# Changes to a minibinder against an N-acetyltransferase domain-containing protein

The target was an N-acetyltransferase domain-containing protein.

Target sequence: MLDLILTIQRDEYGIAITAQDQPDLSDIPAFYQNGTGDFWVAQADGGLVGTIALRDIGSGQAALRKMFVAASHRGRTAGVAQALLDRLKAEARDRGVRQLWLGTTDRFLAAHRFYEKNGFGLVAAENLPAHFLRMAVDSRFYGLALG

Starting binder sequence: QTAFERAMRLMLFADNWHRMSPARAVRAYRKAIRLFRRVMRSPDASPARKRKAREFYNASRVVMRDTQELYRRRGPGRKDPAAEAYLRRLERAD

All structures and shifts in binding described here came from computation, not experiment.

Design 1. F13A+D15R altered the binder's first helix. Phe13 had no steady target contact, while Asp15 lay against target Met135 and Ala136 and hydrogen-bonded to the backbone of Ala136 and Val137. The modelled interaction became far weaker than that of the starting baseline. No reliable pose emerged. Arginine cannot accept backbone hydrogen bonds as aspartate does, which may explain part of the loss.

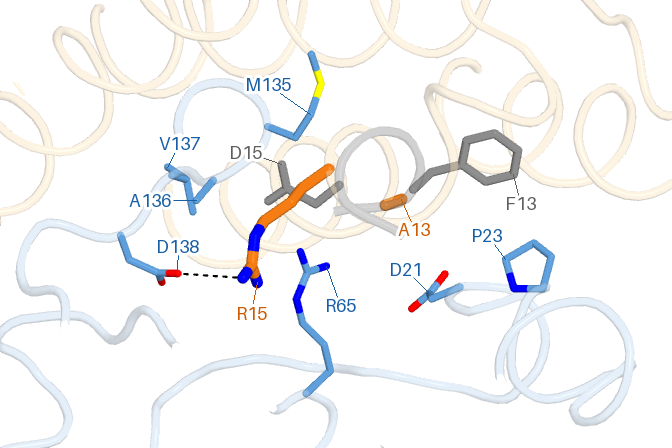
D15R+F13A near target Asp21, Ala136 and Val137, with old side chains gray, new ones orange and target residues blue. Each close-up shows one of several predicted models, with close polar atoms joined by dashes; the description keeps to bonds found in a majority of the models.

Design 2. F13L+Y29N replaced Phe13 along with Tyr29, a second-helix residue that grazed target Ala136. The design underperformed badly in silico and could not be placed with confidence. Such sparse original contacts do not explain this, although the rings may have supported the binder's fold.

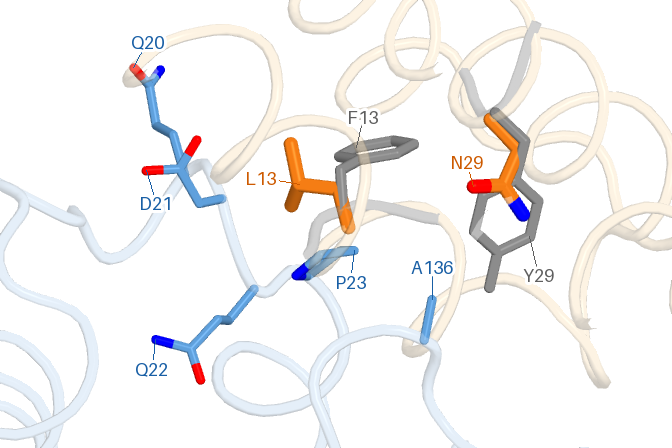
F13L+Y29N laid onto the baseline pose, near target Asp21, Pro23 and Ala136.

Design 3. R19G+Y86F changed first-helix Arg19, which touched target Arg55 and Ile57 and bonded to the backbone of Ile57 and His131, and fourth-helix Tyr86, which touched target Gln20 and hydrogen-bonded to Asp21. The modelled interaction weakened. Gly19 only brushed target Leu133, and Phe86 kept its packing without the bond. Lost hydrogen bonds at either site could have been responsible.

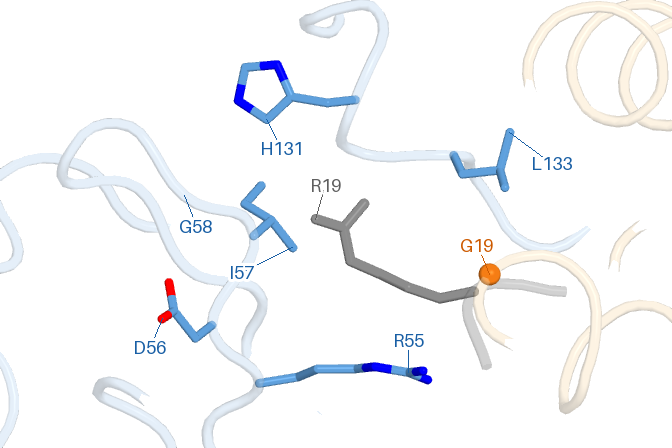
R19G near target Arg55, Ile57, His131 and Leu133.

Design 4. R78G+Y86F removed the same tyrosine hydroxyl together with a loop arginine that formed a salt bridge to target Asp27. This pair underperformed the baseline in silico. Gly78 made no lasting contact, and Phe86 again packed without bonding, suggesting that at least one of these links to target carboxylates mattered.

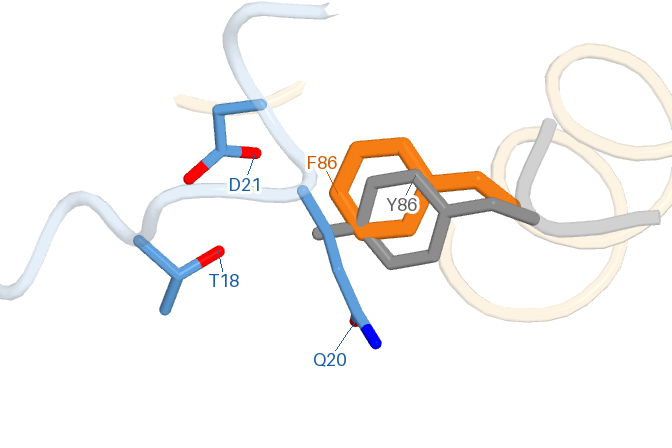
Y86F near target Thr18, Gln20 and Asp21.

Design 5. R9I+T67I replaced first-helix Arg9, which paired with target Asp21 and bonded to the Ala16 backbone, and third-helix Thr67, which grazed target Leu133. A weaker modelled interaction followed. Both isoleucines made only marginal contact, so the likely cost was removing a polar partner from target Asp21.

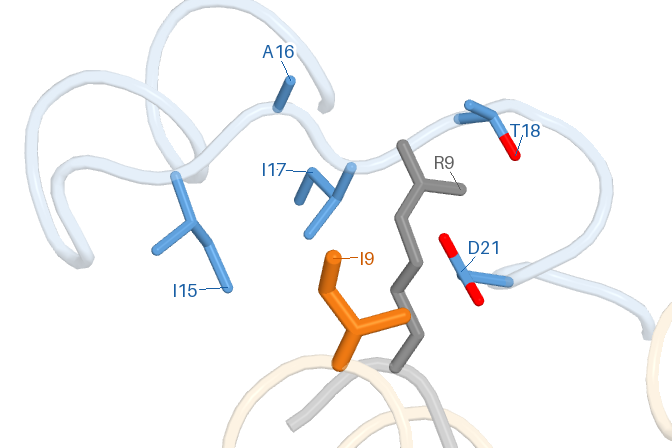
R9I near target Ile15, Ala16 and Asp21.

Design 6. W17Y+M20F changed two first-helix residues resting on target Phe31, with Trp17 also touching target Pro23. The design outperformed the start in silico and became the baseline. Tyr17 kept both contacts, while Phe20 reached target Arg55 as well as Phe31. Binder Leu12, Phe13 and Asn16 gained packing against target Ile17, Asp21 and Gln22, respectively, although binder Arg9 and Arg89 each lost a hydrogen bond. The new rings may together have seated the helix more closely.

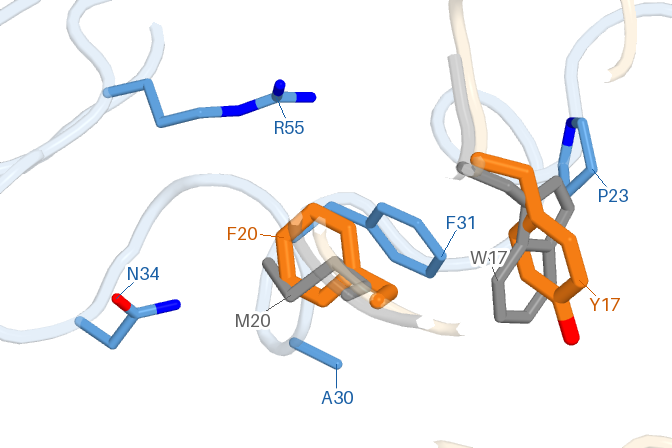
M20F+W17Y near target Pro23, Phe31 and Arg55.

Design 7. R9K+L90I exchanged Arg9, still salt-bridged to target Asp21, and fourth-helix Leu90, which skimmed the same residue. The modelled interaction was weaker than in the new baseline. Lys9 kept the bridge and bonded to the target's Ala16 backbone, while Ile90 lost contact and binder Asn16 left target Gln22. These mixed shifts offered no clear explanation.

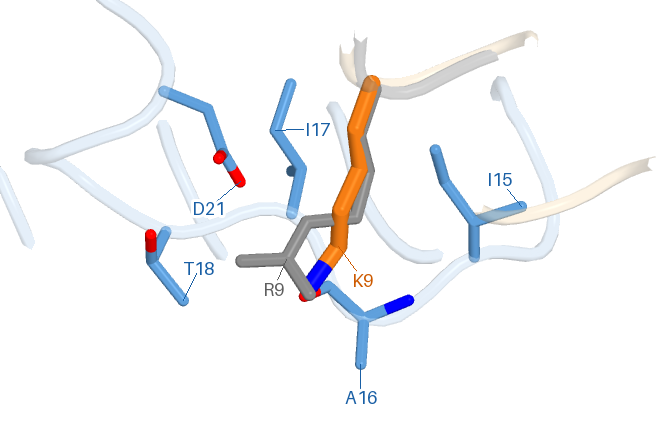
R9K near target Ala16 and Asp21.

Design 8. L12N+F13I changed Leu12, nestled among target Tyr13, Ile17 and Val137, and its neighbor Phe13, now lying against target Asp21 and Pro23. In silico, the design underperformed by a wide margin. Asn12 made only glancing contacts, and Ile13 retained just target Asp21. A polar amide probably suited the hydrophobic patch poorly, though losing the ring may also have counted.

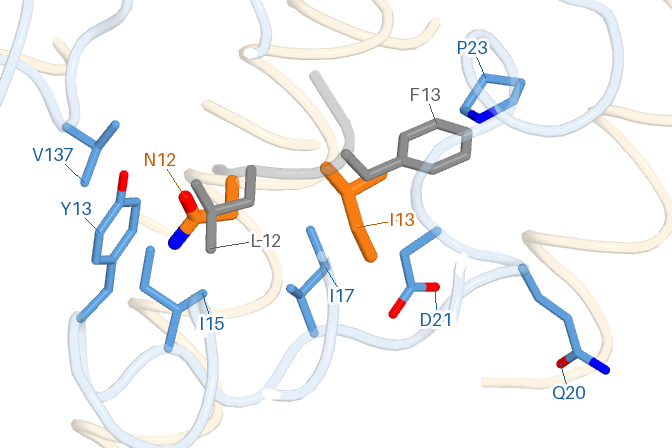
L12N+F13I near target Tyr13, Ile17, Asp21, Pro23 and Val137.

Design 9. L12N+V63A combined the same leucine replacement with a shortening of third-helix Val63, which touched target Arg134 and Ala136. The modelled interaction again weakened sharply. Asn12 traded its packing for a hydrogen bond to the target's Asp21 backbone, Ala63 reached only target Ala136, and binder His18 lost its bonds to the target backbone. The new bond apparently could not offset these losses.

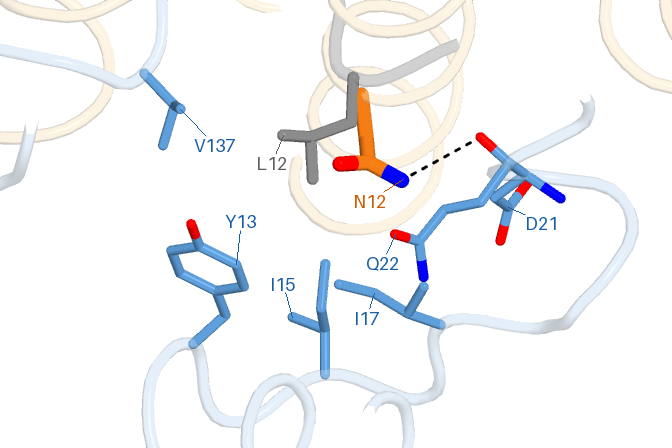
L12N near target Tyr13, Ile17, Asp21 and Val137.

Design 10. F13Q+V63A shortened Val63 again and removed the ring lying on target Asp21 and Pro23. The result greatly underperformed the baseline in silico. Gln13 hydrogen-bonded to target Asp21 but left Pro23, binder Tyr86 lost its own bond to Asp21, and Ala63 again missed target Arg134. The design seemingly swapped polar partners while giving up packing.

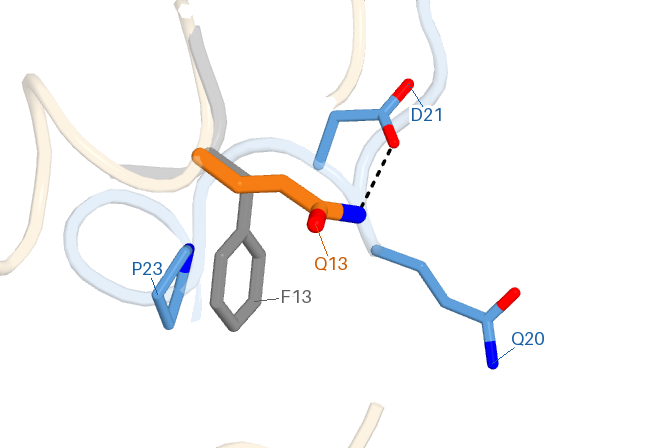
F13Q near target Gln20, Asp21 and Pro23.

Design 11. Y17W+Y86L restored tryptophan where Tyr17 met target Pro23 and Phe31, and replaced Tyr86, which packed against target Gln20 and Asp21 and bonded to Thr18 and Asp21. The modelled interaction grew much weaker. Trp17 touched only target Pro23, Leu86 touched only target Asp21, and binder Phe13 lost its packing. Leucine's lack of a hydroxyl plausibly contributed, but the two effects could not be separated.

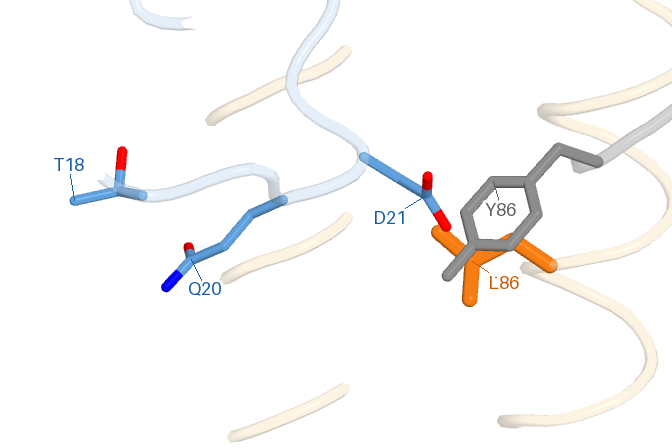
Y86L near target Thr18, Gln20 and Asp21.

Design 12. N16V+V63I enlarged Val63, beside target Arg134 and Ala136, and replaced first-helix Asn16, which touched target Gln22 and Asp24 and hydrogen-bonded to Arg65 and Lys66. The design underperformed severely in silico. Ile63 preserved its contacts, whereas Val16 lay against target Pro23, Asp24 and Phe31 without hydrogen bonds. The missing amide was the likelier cause in such polar surroundings.

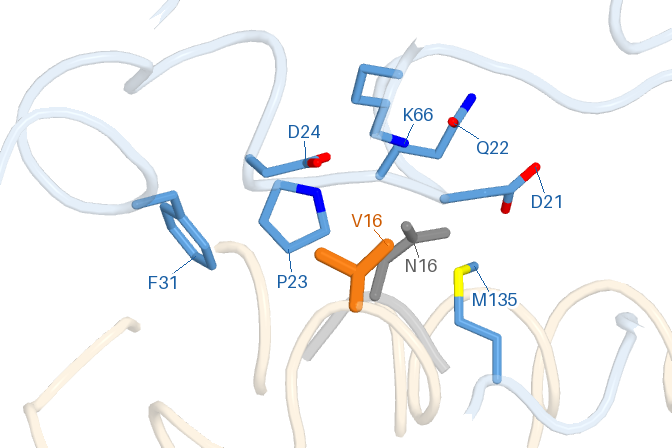
N16V near target Gln22, Pro23, Asp24, Phe31 and Lys66.

Design 13. F13K+F56W changed Phe13, on target Asp21 and Pro23, and third-helix Phe56, on target Val137. A far weaker modelled interaction resulted. Despite its complementary charge, Lys13 scarcely reached target Asp21, from which binder Tyr86 also disengaged. Trp56 merely brushed target Ala136 and Val137. Neither the flexible lysine nor the bulkier ring appeared to reproduce phenylalanine's fit.

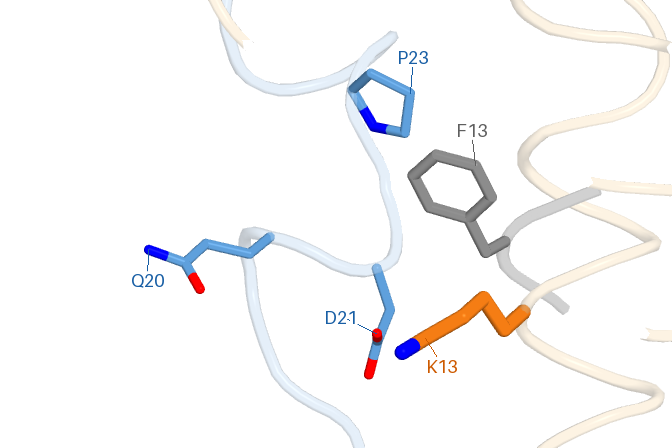
F13K near target Gln20, Asp21 and Pro23.

Design 14. R9H+R89S replaced Arg9, the salt-bridge partner of target Asp21, and fourth-helix Arg89, by now only grazing target Gln20. The modelled interaction strengthened, and both changes joined the baseline. His9 packed against and hydrogen-bonded to target Asp21, Ser89 had no steady contact, and binder Asn16 gained a bond to the Asp21 backbone. A compact polar partner may have suited this aspartate, though removing Arg89 could also have helped.

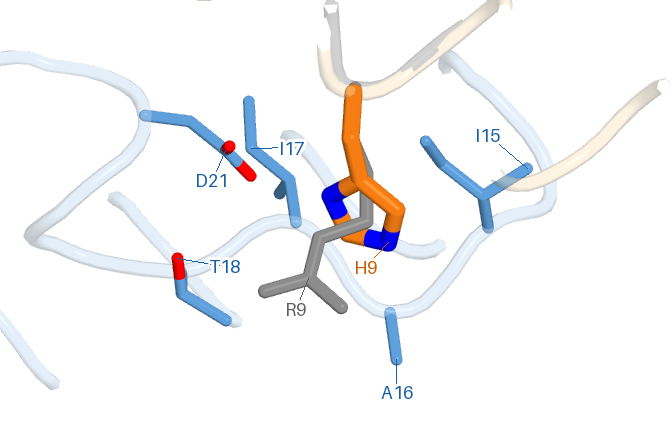
R9H near target Ala16, Thr18 and Asp21.

Design 15. L12R+Y17N altered Leu12, among target Tyr13, Ile17 and Val137, and Tyr17, on target Pro23 and Phe31. Against the updated baseline, the design underperformed heavily in silico. Arg12 touched only target Ile15 and Ile17, Asn17 lost target Phe31, and binder Arg19 lost its bond to target Ile57. Poorer coverage of both hydrophobic patches was the probable reason.

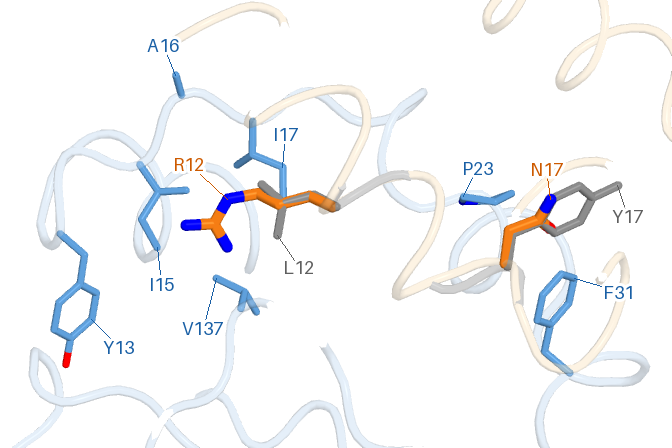
L12R+Y17N near target Tyr13, Ile17, Pro23, Phe31 and Val137.

Design 16. F20H+F56Y introduced more polar rings at Phe20, against target Phe31 and Arg55, and Phe56, against target Val137. The modelled interaction got weaker. Tyr56 held its contact, but His20 lost target Arg55, and binder Asn16 and Arg19 lost bonds to target Arg65 and Ile57, respectively. Histidine may have filled the site less well, although a cost from Tyr56 could not be excluded.

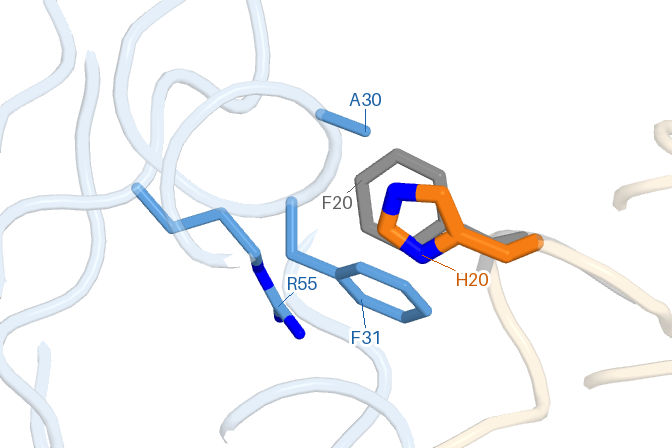
F20H near target Ala30, Phe31 and Arg55.

The best design in silico was design 14, which carried R9H+W17Y+M20F+R89S and had a confidently predicted interface.

Final binder sequence: QTAFERAMHLMLFADNYHRFSPARAVRAYRKAIRLFRRVMRSPDASPARKRKAREFYNASRVVMRDTQELYRRRGPGRKDPAAEAYLRSLERAD

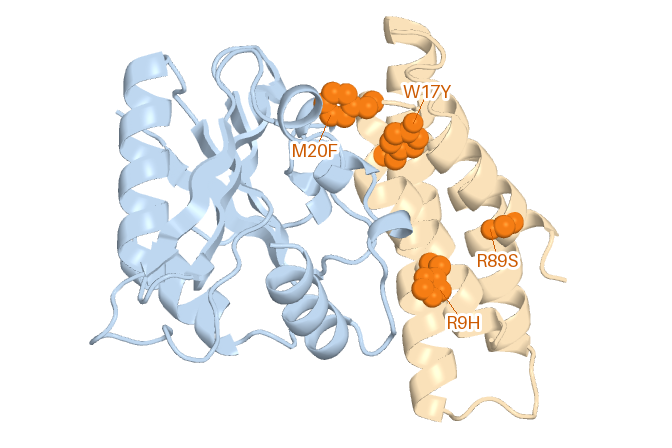
The final complex, with the target pale blue, the binder pale orange and side chains that differ from the start as orange spheres.

The predictions favored an interface carried by the binder's first helix. Its packing came from leucine at position 12 against target Tyr13, Ile17 and Val137, and from phenylalanine, tyrosine and phenylalanine at 13, 17 and 20 around target Pro23 and Phe31. The preferred polar groups were His9 and Tyr86 for target Asp21, Asn16 for target Arg65 and Lys66, Asp15 and Arg19 for the target backbone, and Arg78 for target Asp27. Binder Phe56 and Val63 added nonpolar support near target Ala136 and Val137.

Because changes came in pairs, these single-position preferences remain inferences. The predictions disfavored designs that made position 12 polar, removed the ring at 13 or stripped hydrogen-bonding groups from the polar anchors, even when a new hydrogen bond appeared in exchange.